Student: The target is a DUF3343 domain-containing protein from a Clostridiaceae bacterium.

Target sequence: MKISSNTSNDSDLQQLFVATFFTHYGAITFCKTLRDMGDPEARMIPAPRSLSVSCGSAVIFSISFNPDTMPNEDTEGVFRIIGDDDYVQIYEN

Starting minibinder: PPRKLTPRESIQALGRLMATLGEEEQYRAYAVAMRVLDAPEPLTADEIAELLAEEGGLSAEAVRRFREILAQ

Computed backbone of the complex, before any changes:
Amino acid sequence: MKISSNTSNDSDLQQLFVATFFTHYGAITFCKTLRDMGDPEARMIPAPRSLSVSCGSAVIFSISFNPDTMPNEDTEGVFRIIGDDDYVQIYEN
Amino acid sequence: PPRKLTPRESIQALGRLMATLGEEEQYRAYAVAMRVLDAPEPLTADEIAELLAEEGGLSAEAVRRFREILAQ
Repeated sequence: MKISSNTSNDSDLQQLFVATFFTHYGAITFCKTLRDMGDPEARMIPAPRSLSVSCGSAVIFSISFNPDTMPNEDTEGVFRIIGDDDYVQIYEN
Repeated sequence: PPRKLTPRESIQALGRLMATLGEEEQYRAYAVAMRVLDAPEPLTADEIAELLAEEGGLSAEAVRRFREILAQ
């Protein structure tokens, strides 16, 4: 029996993040890195309106964020999504 | 002969373009950006514009915007 159908709903709701960047280059290369790591949910989005950002491109993703290995030099901030347009900052460059 | 763009220049311009596009064209432009990042050698603006039009299927308007972004 495949396990994914029973547990994915709860995990998906609790593990969404948005990364913001100083540059579009940072956003695109971060997104590529996450997709290469096997996160099919990683995609480019407009930066959320409630976040004060240097660049209008952001990346939404679902794998657990590791602040020691995942930020690139252009990563401005990373936020966990806790609701509709509601964020908790978990990383600052 | 036309200047080769660095990977950083190319991807920054493509990212600025993507921010102006609807979802379908953004997805296609992203695929072109991945081709540019994986290219063995740097590309010219004309070569990237050709990828956007031919492989990406982006509109002439989107390709024109890409060139305008680079001209800034």

Tutor: However plausible they seem, the structures and binding effects discussed here are predictions, not measurements.

Student: How does the first mutant, R8L/G15S in the binder's helix 1, fare?

Tutor: It is disfavored by the calculation. Binder Arg8 originally rests against target Tyr25 and forms a salt bridge with Asp74, while the binder's Gly15 backbone hydrogen-bonds to target His24. The mutant cannot be placed reliably on the target, and neither replacement can be blamed alone.

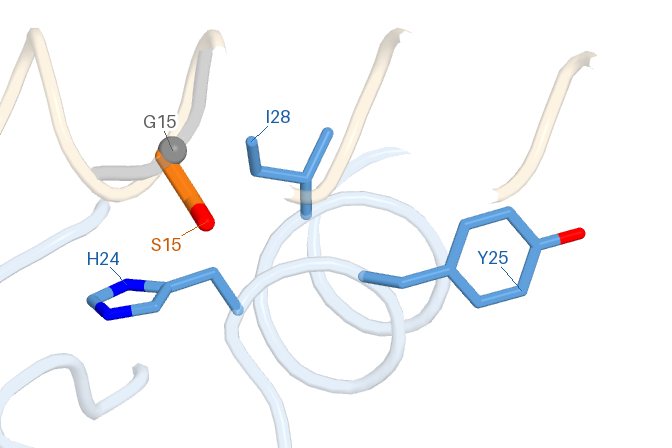
G15S overlaid on the earlier pose near target His24, Tyr25 and Ile28, with the old side chain gray, the new one orange and target residues blue. Dashes in these pictures mark polar contacts in a single prediction; the description keeps to bonds found in a majority of the models.

Student: What about I11V/L37M, spanning helices 1 and 2?

Tutor: That pair is expected to hurt. The smaller Val11 still meets target Tyr25 and Ile28, while Met37 keeps target Lys32 and trades Thr29 for Ile28. Some packing appears elsewhere, but binder Arg8 loses its salt bridge and Gln12 lets go of target His24, which may outweigh the gains.

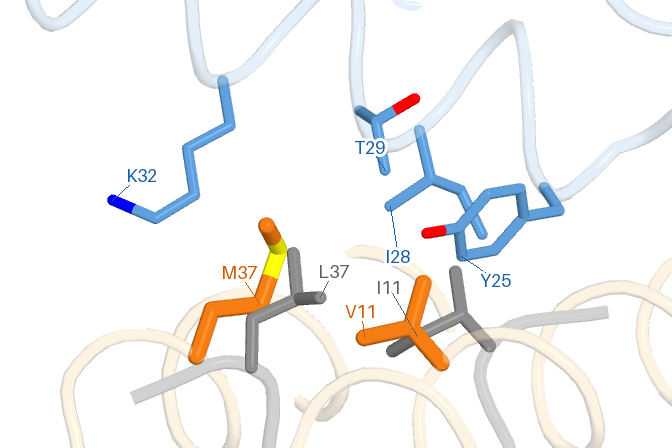
I11V/L37M beside target Tyr25, Ile28, Thr29 and Lys32.

Student: And L14Y in helix 1?

Tutor: The calculation disfavors it. Leu14 only grazes target Ile28, and tyrosine finds no lasting partner. The binder shifts, perhaps to accommodate the ring, so helix 2 gains contacts while binder Arg8 and Gln12 lose target Asp74 and His24, respectively.

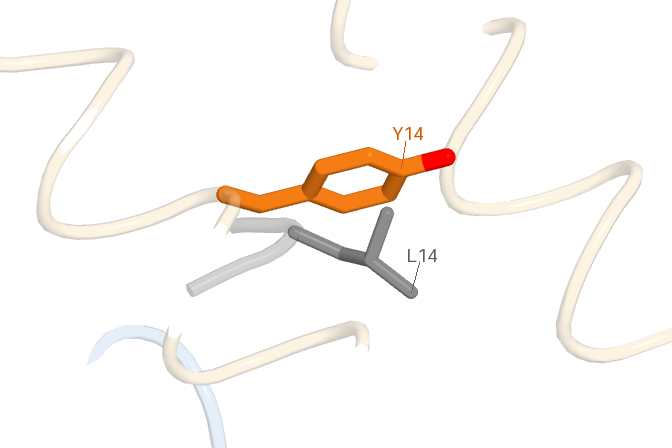
L14Y, with no target residue near enough to draw.

Student: What does G15L do?

Tutor: It is expected to hurt badly. Glycine's backbone reaches target His24, but with leucine no dependable binding arrangement emerges. The helix probably approaches too closely here to admit a bulky side chain.

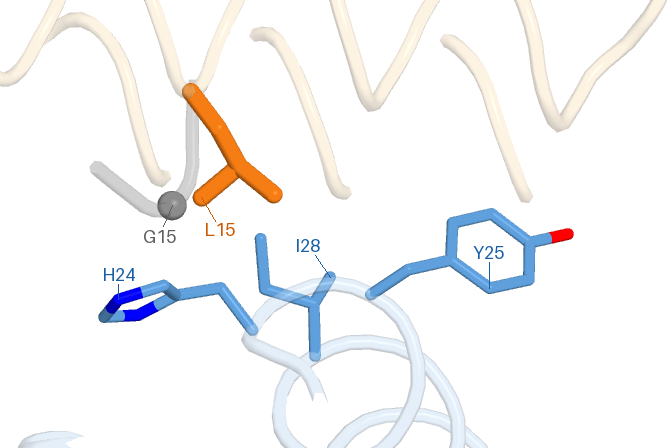
G15L with target His24, Tyr25 and Ile28.

Student: How about R8T?

Tutor: This mutant is disfavored. Threonine, short and uncharged, only brushes target Tyr25 and cannot form the salt bridge to Asp74. The binder also moves, and its Gln12 loses the hydrogen bonds to the target backbone. A long side chain at position 8 may help seat helix 1.

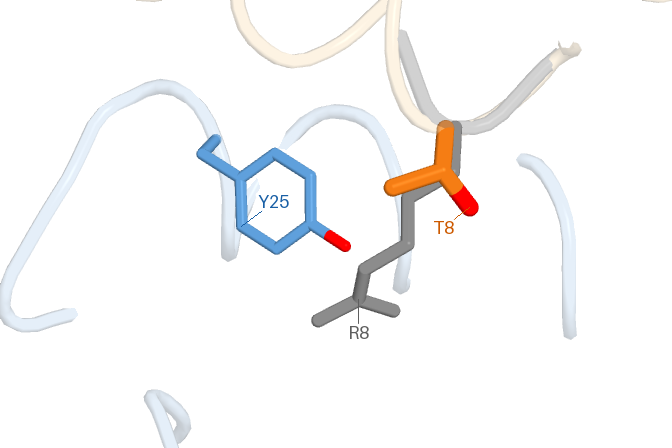
R8T near target Tyr25, with the old binder overlaid on the new pose.

Student: What happens with L37K in helix 2?

Tutor: The calculation strongly disfavors it. Leu37 lies against Thr29 and Lys32 on a target helix, whereas the mutant has no convincing placement. Putting a positive charge beside target Lys32, in place of nonpolar packing, is a likely cause.

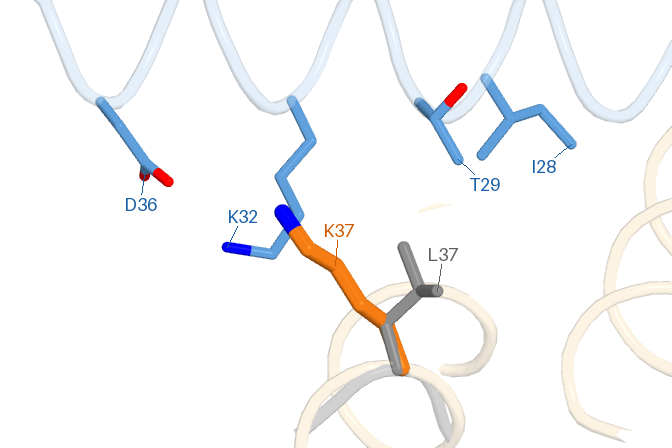
L37K overlaid on the earlier pose, with target Ile28, Thr29, Lys32 and Asp36.

Student: And G15N?

Tutor: It is expected to hurt a great deal. Glycine's close approach to target His24 gives way to an uncertain complex. Since polar asparagine fares as poorly as nonpolar leucine, the problem seems to be space.

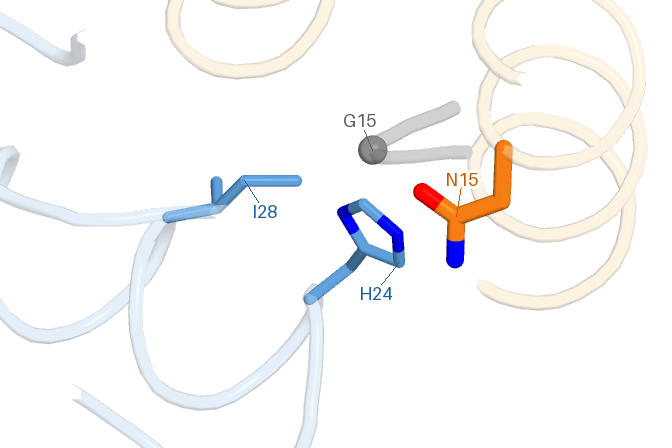
G15N beside target His24 and Ile28.

Student: What is the prediction for Q12A in helix 1?

Tutor: It is disfavored, so the starting sequence remains the best design so far. Gln12 leans on target His24 and hydrogen-bonds to the backbone of His24 and Tyr25. Alanine's methyl group cannot make those bonds, which may explain why the mutant finds no reliable position.

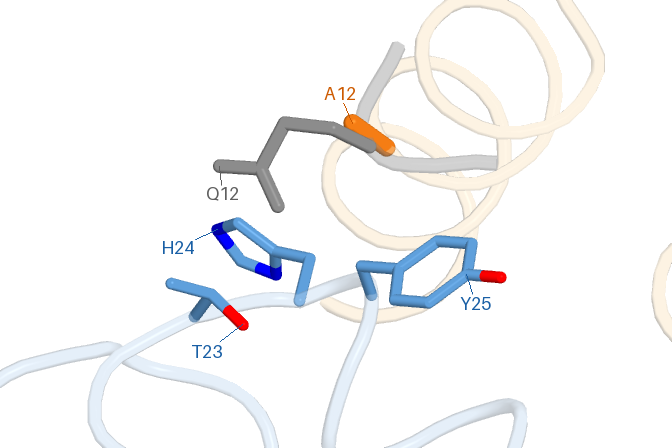
Q12A with target Thr23, His24 and Tyr25.

Student: How does A33S in helix 2 come out?

Tutor: It is strongly favored by the calculation and becomes the best design so far. Ala33 hardly reaches target Ile28, but serine packs against it and hydrogen-bonds to target His24. The binder resettles, bringing its Ile11 and Met18 onto target His24 and its Glu23 onto target Pro46, though binder Arg8 loses its salt bridge and Gln12 its hold. A small hydroxyl group apparently supplies the histidine with a partner without crowding it.

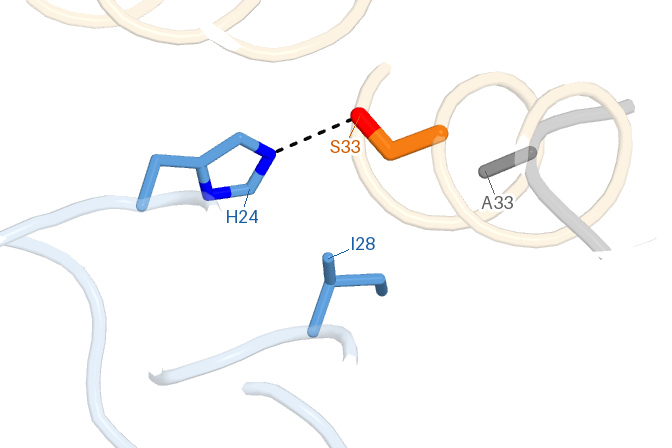
A33S beside target His24 and Ile28.

Student: With Ser33 carried forward, what about I11Y/Y30A?

Tutor: Together they are expected to hurt severely. Binder Ile11 sits against target His24, Tyr25 and Ile28. Binder Tyr30, in helix 2, covers target His24, Met44 and Ile45 and hydrogen-bonds to the Ile45 backbone. The mutant has no trustworthy fit, possibly through crowding at position 11, a gap at position 30, or both.

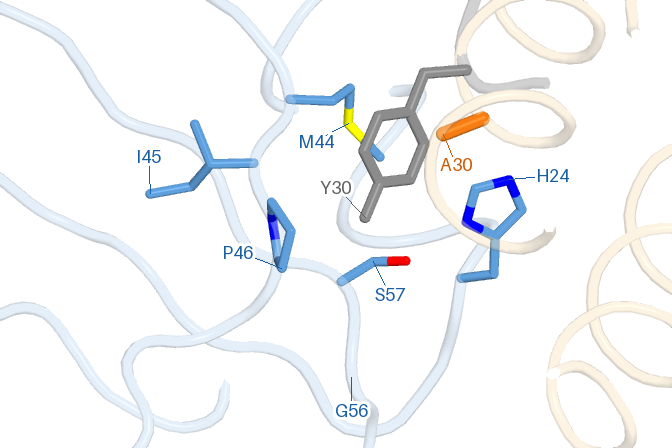
Y30A with target His24, Met44, Ile45 and Pro46.

Student: And Y30V alone?

Tutor: That is strongly disfavored. Valine keeps only target Met44, lacking both tyrosine's reach and its hydroxyl. The binder shifts and regains the Arg8 salt bridge, but its Ile11 and Met18 leave target His24 and its Glu23 leaves target Pro46. Tyr30 appears to anchor the binder across the target's helix and strand.

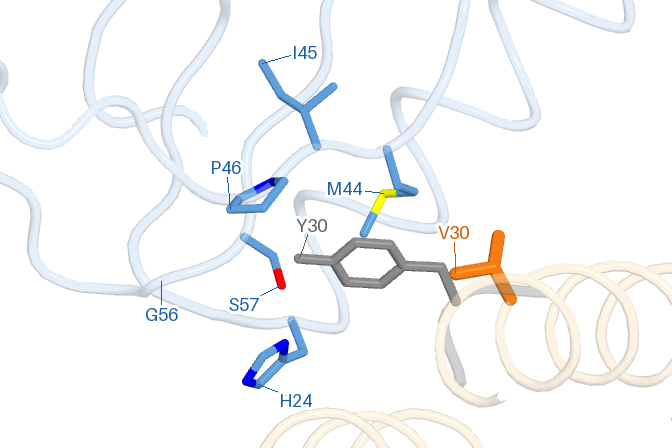
Y30V with target His24, Met44, Ile45 and Pro46.

Student: What comes of G15L/D38E?

Tutor: The calculation disfavors it heavily. In the best design so far, Gly15 just skims target His24, while Asp38 in helix 2 touches target Lys32 and pairs with its charge. The mutant's placement is unresolved. Leucine is the likelier culprit given its earlier result, and the effect of Glu38 alone is unknown.

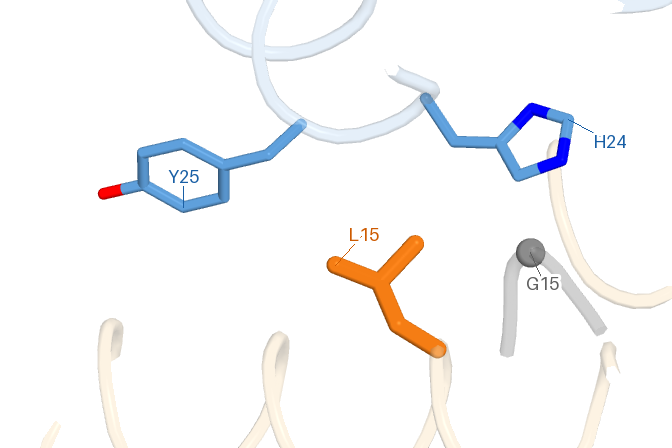
G15L near target His24 and Tyr25.

Student: How about Q12N?

Tutor: It is expected to help, and it is kept alongside Ser33. Gln12 has no stable contact after the A33S shift, whereas asparagine restores hydrogen bonds to the backbone of target His24 and Tyr25. Binder Arg8 also gains salt bridges to target Glu73 and Asp74, though binder Met34 loses target Arg35. An amide one carbon shorter seems to suit the new spacing.

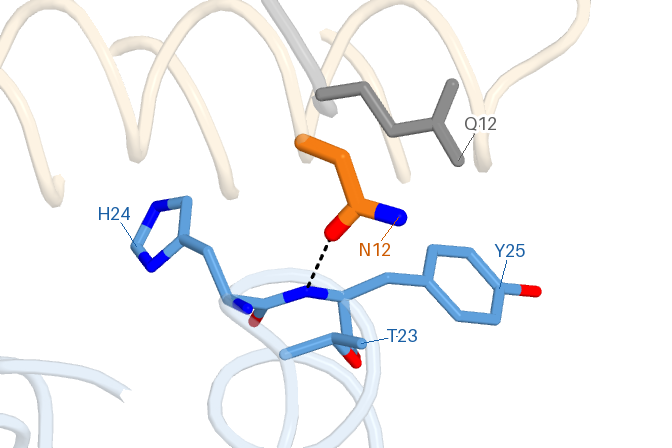
Q12N beside target Thr23, His24 and Tyr25.

Student: What does I11Q do to that design?

Tutor: It is expected to make little difference, so Ile11 stays. Glutamine preserves the packing against target His24, Tyr25 and Ile28 and adds a hydrogen bond to His24. However, binder Asn12 loses its bond to that histidine's backbone, and binder Ser33 no longer packs against it. The changes may simply cancel.

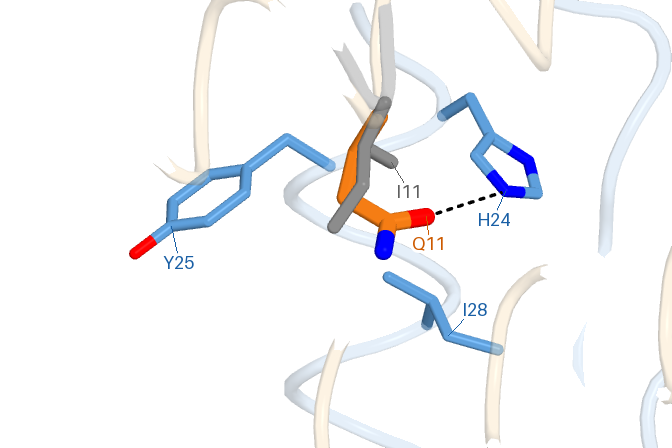
I11Q with target His24, Tyr25 and Ile28.

Student: And M34F/E68R, in helices 2 and 4?

Tutor: The calculation favors this mutant, and both replacements are carried forward. Met34 meets only target Ile28, while phenylalanine spreads across target Ile28, Cys31, Lys32, Arg35 and Met44. Its broad ring plausibly suits these nonpolar groups and the carbon stems of lysine and arginine, although binder Ser33 loses its packing against target His24. Binder position 68 has no persistent target contact before or after, so Phe34 is the likelier contributor, but no mutant separates the two.

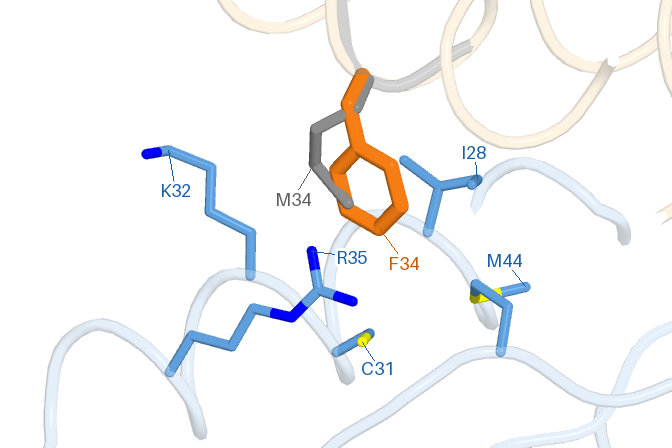
M34F among target Ile28, Cys31, Lys32, Arg35 and Met44.

Student: What about R8K?

Tutor: The calculation is roughly indifferent, and Arg8 is retained. Lysine still lies against target Tyr25 but lacks the salt bridge to Asp74. Taken with the threonine result, this suggests that a long side chain reaching the tyrosine matters more than that particular ion pair.

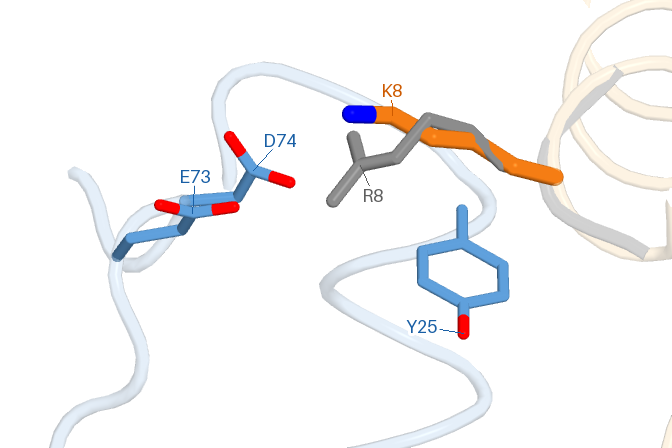
R8K near target Tyr25, Glu73 and Asp74.

Student: Which design is best overall?

Tutor: It is Q12N/A33S/M34F/E68R, which the calculation strongly favors over the start, with a confidently modelled interface.

Final sequence: PPRKLTPRESINALGRLMATLGEEEQYRAYAVSFRVLDAPEPLTADEIAELLAEEGGLSAEAVRRFRRILAQ

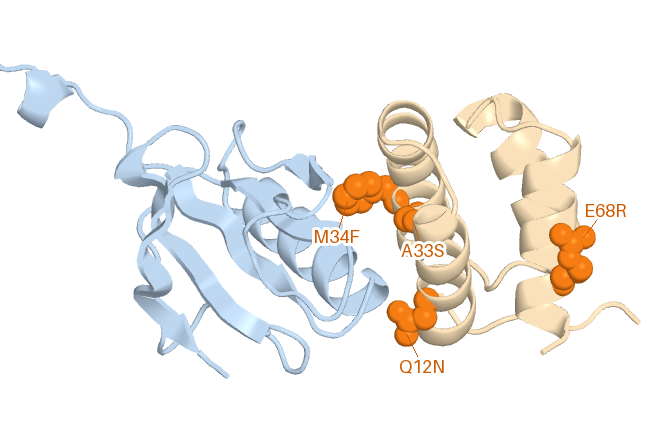
The whole final complex, with the target pale blue, the binder pale orange and side chains that differ from the start as orange spheres.

Student: So what does this target want from a binder?

Tutor: The predictions favor surrounding target His24 and Ile28 with close packing and short polar side chains. Binder Ser33 hydrogen-bonds to that histidine, and binder Asn12 to the target backbone there. Position 11 packs alongside and accepts isoleucine or glutamine, while position 8 suits a long arginine or lysine against target Tyr25.

On the binder's helix 2, they favor Tyr30 reaching the target strand at Met44 and Ile45, and probably Phe34 covering the patch around target Cys31. Nonpolar Leu37 rests against the target helix, and acidic Asp38 pairs with target Lys32, though its own contribution is not isolated.

They disfavor enlarging the binder's Gly15, putting tyrosine at position 14, shortening position 8 to threonine, removing the amide at 12 or the ring at 30, and placing a positive charge at 37.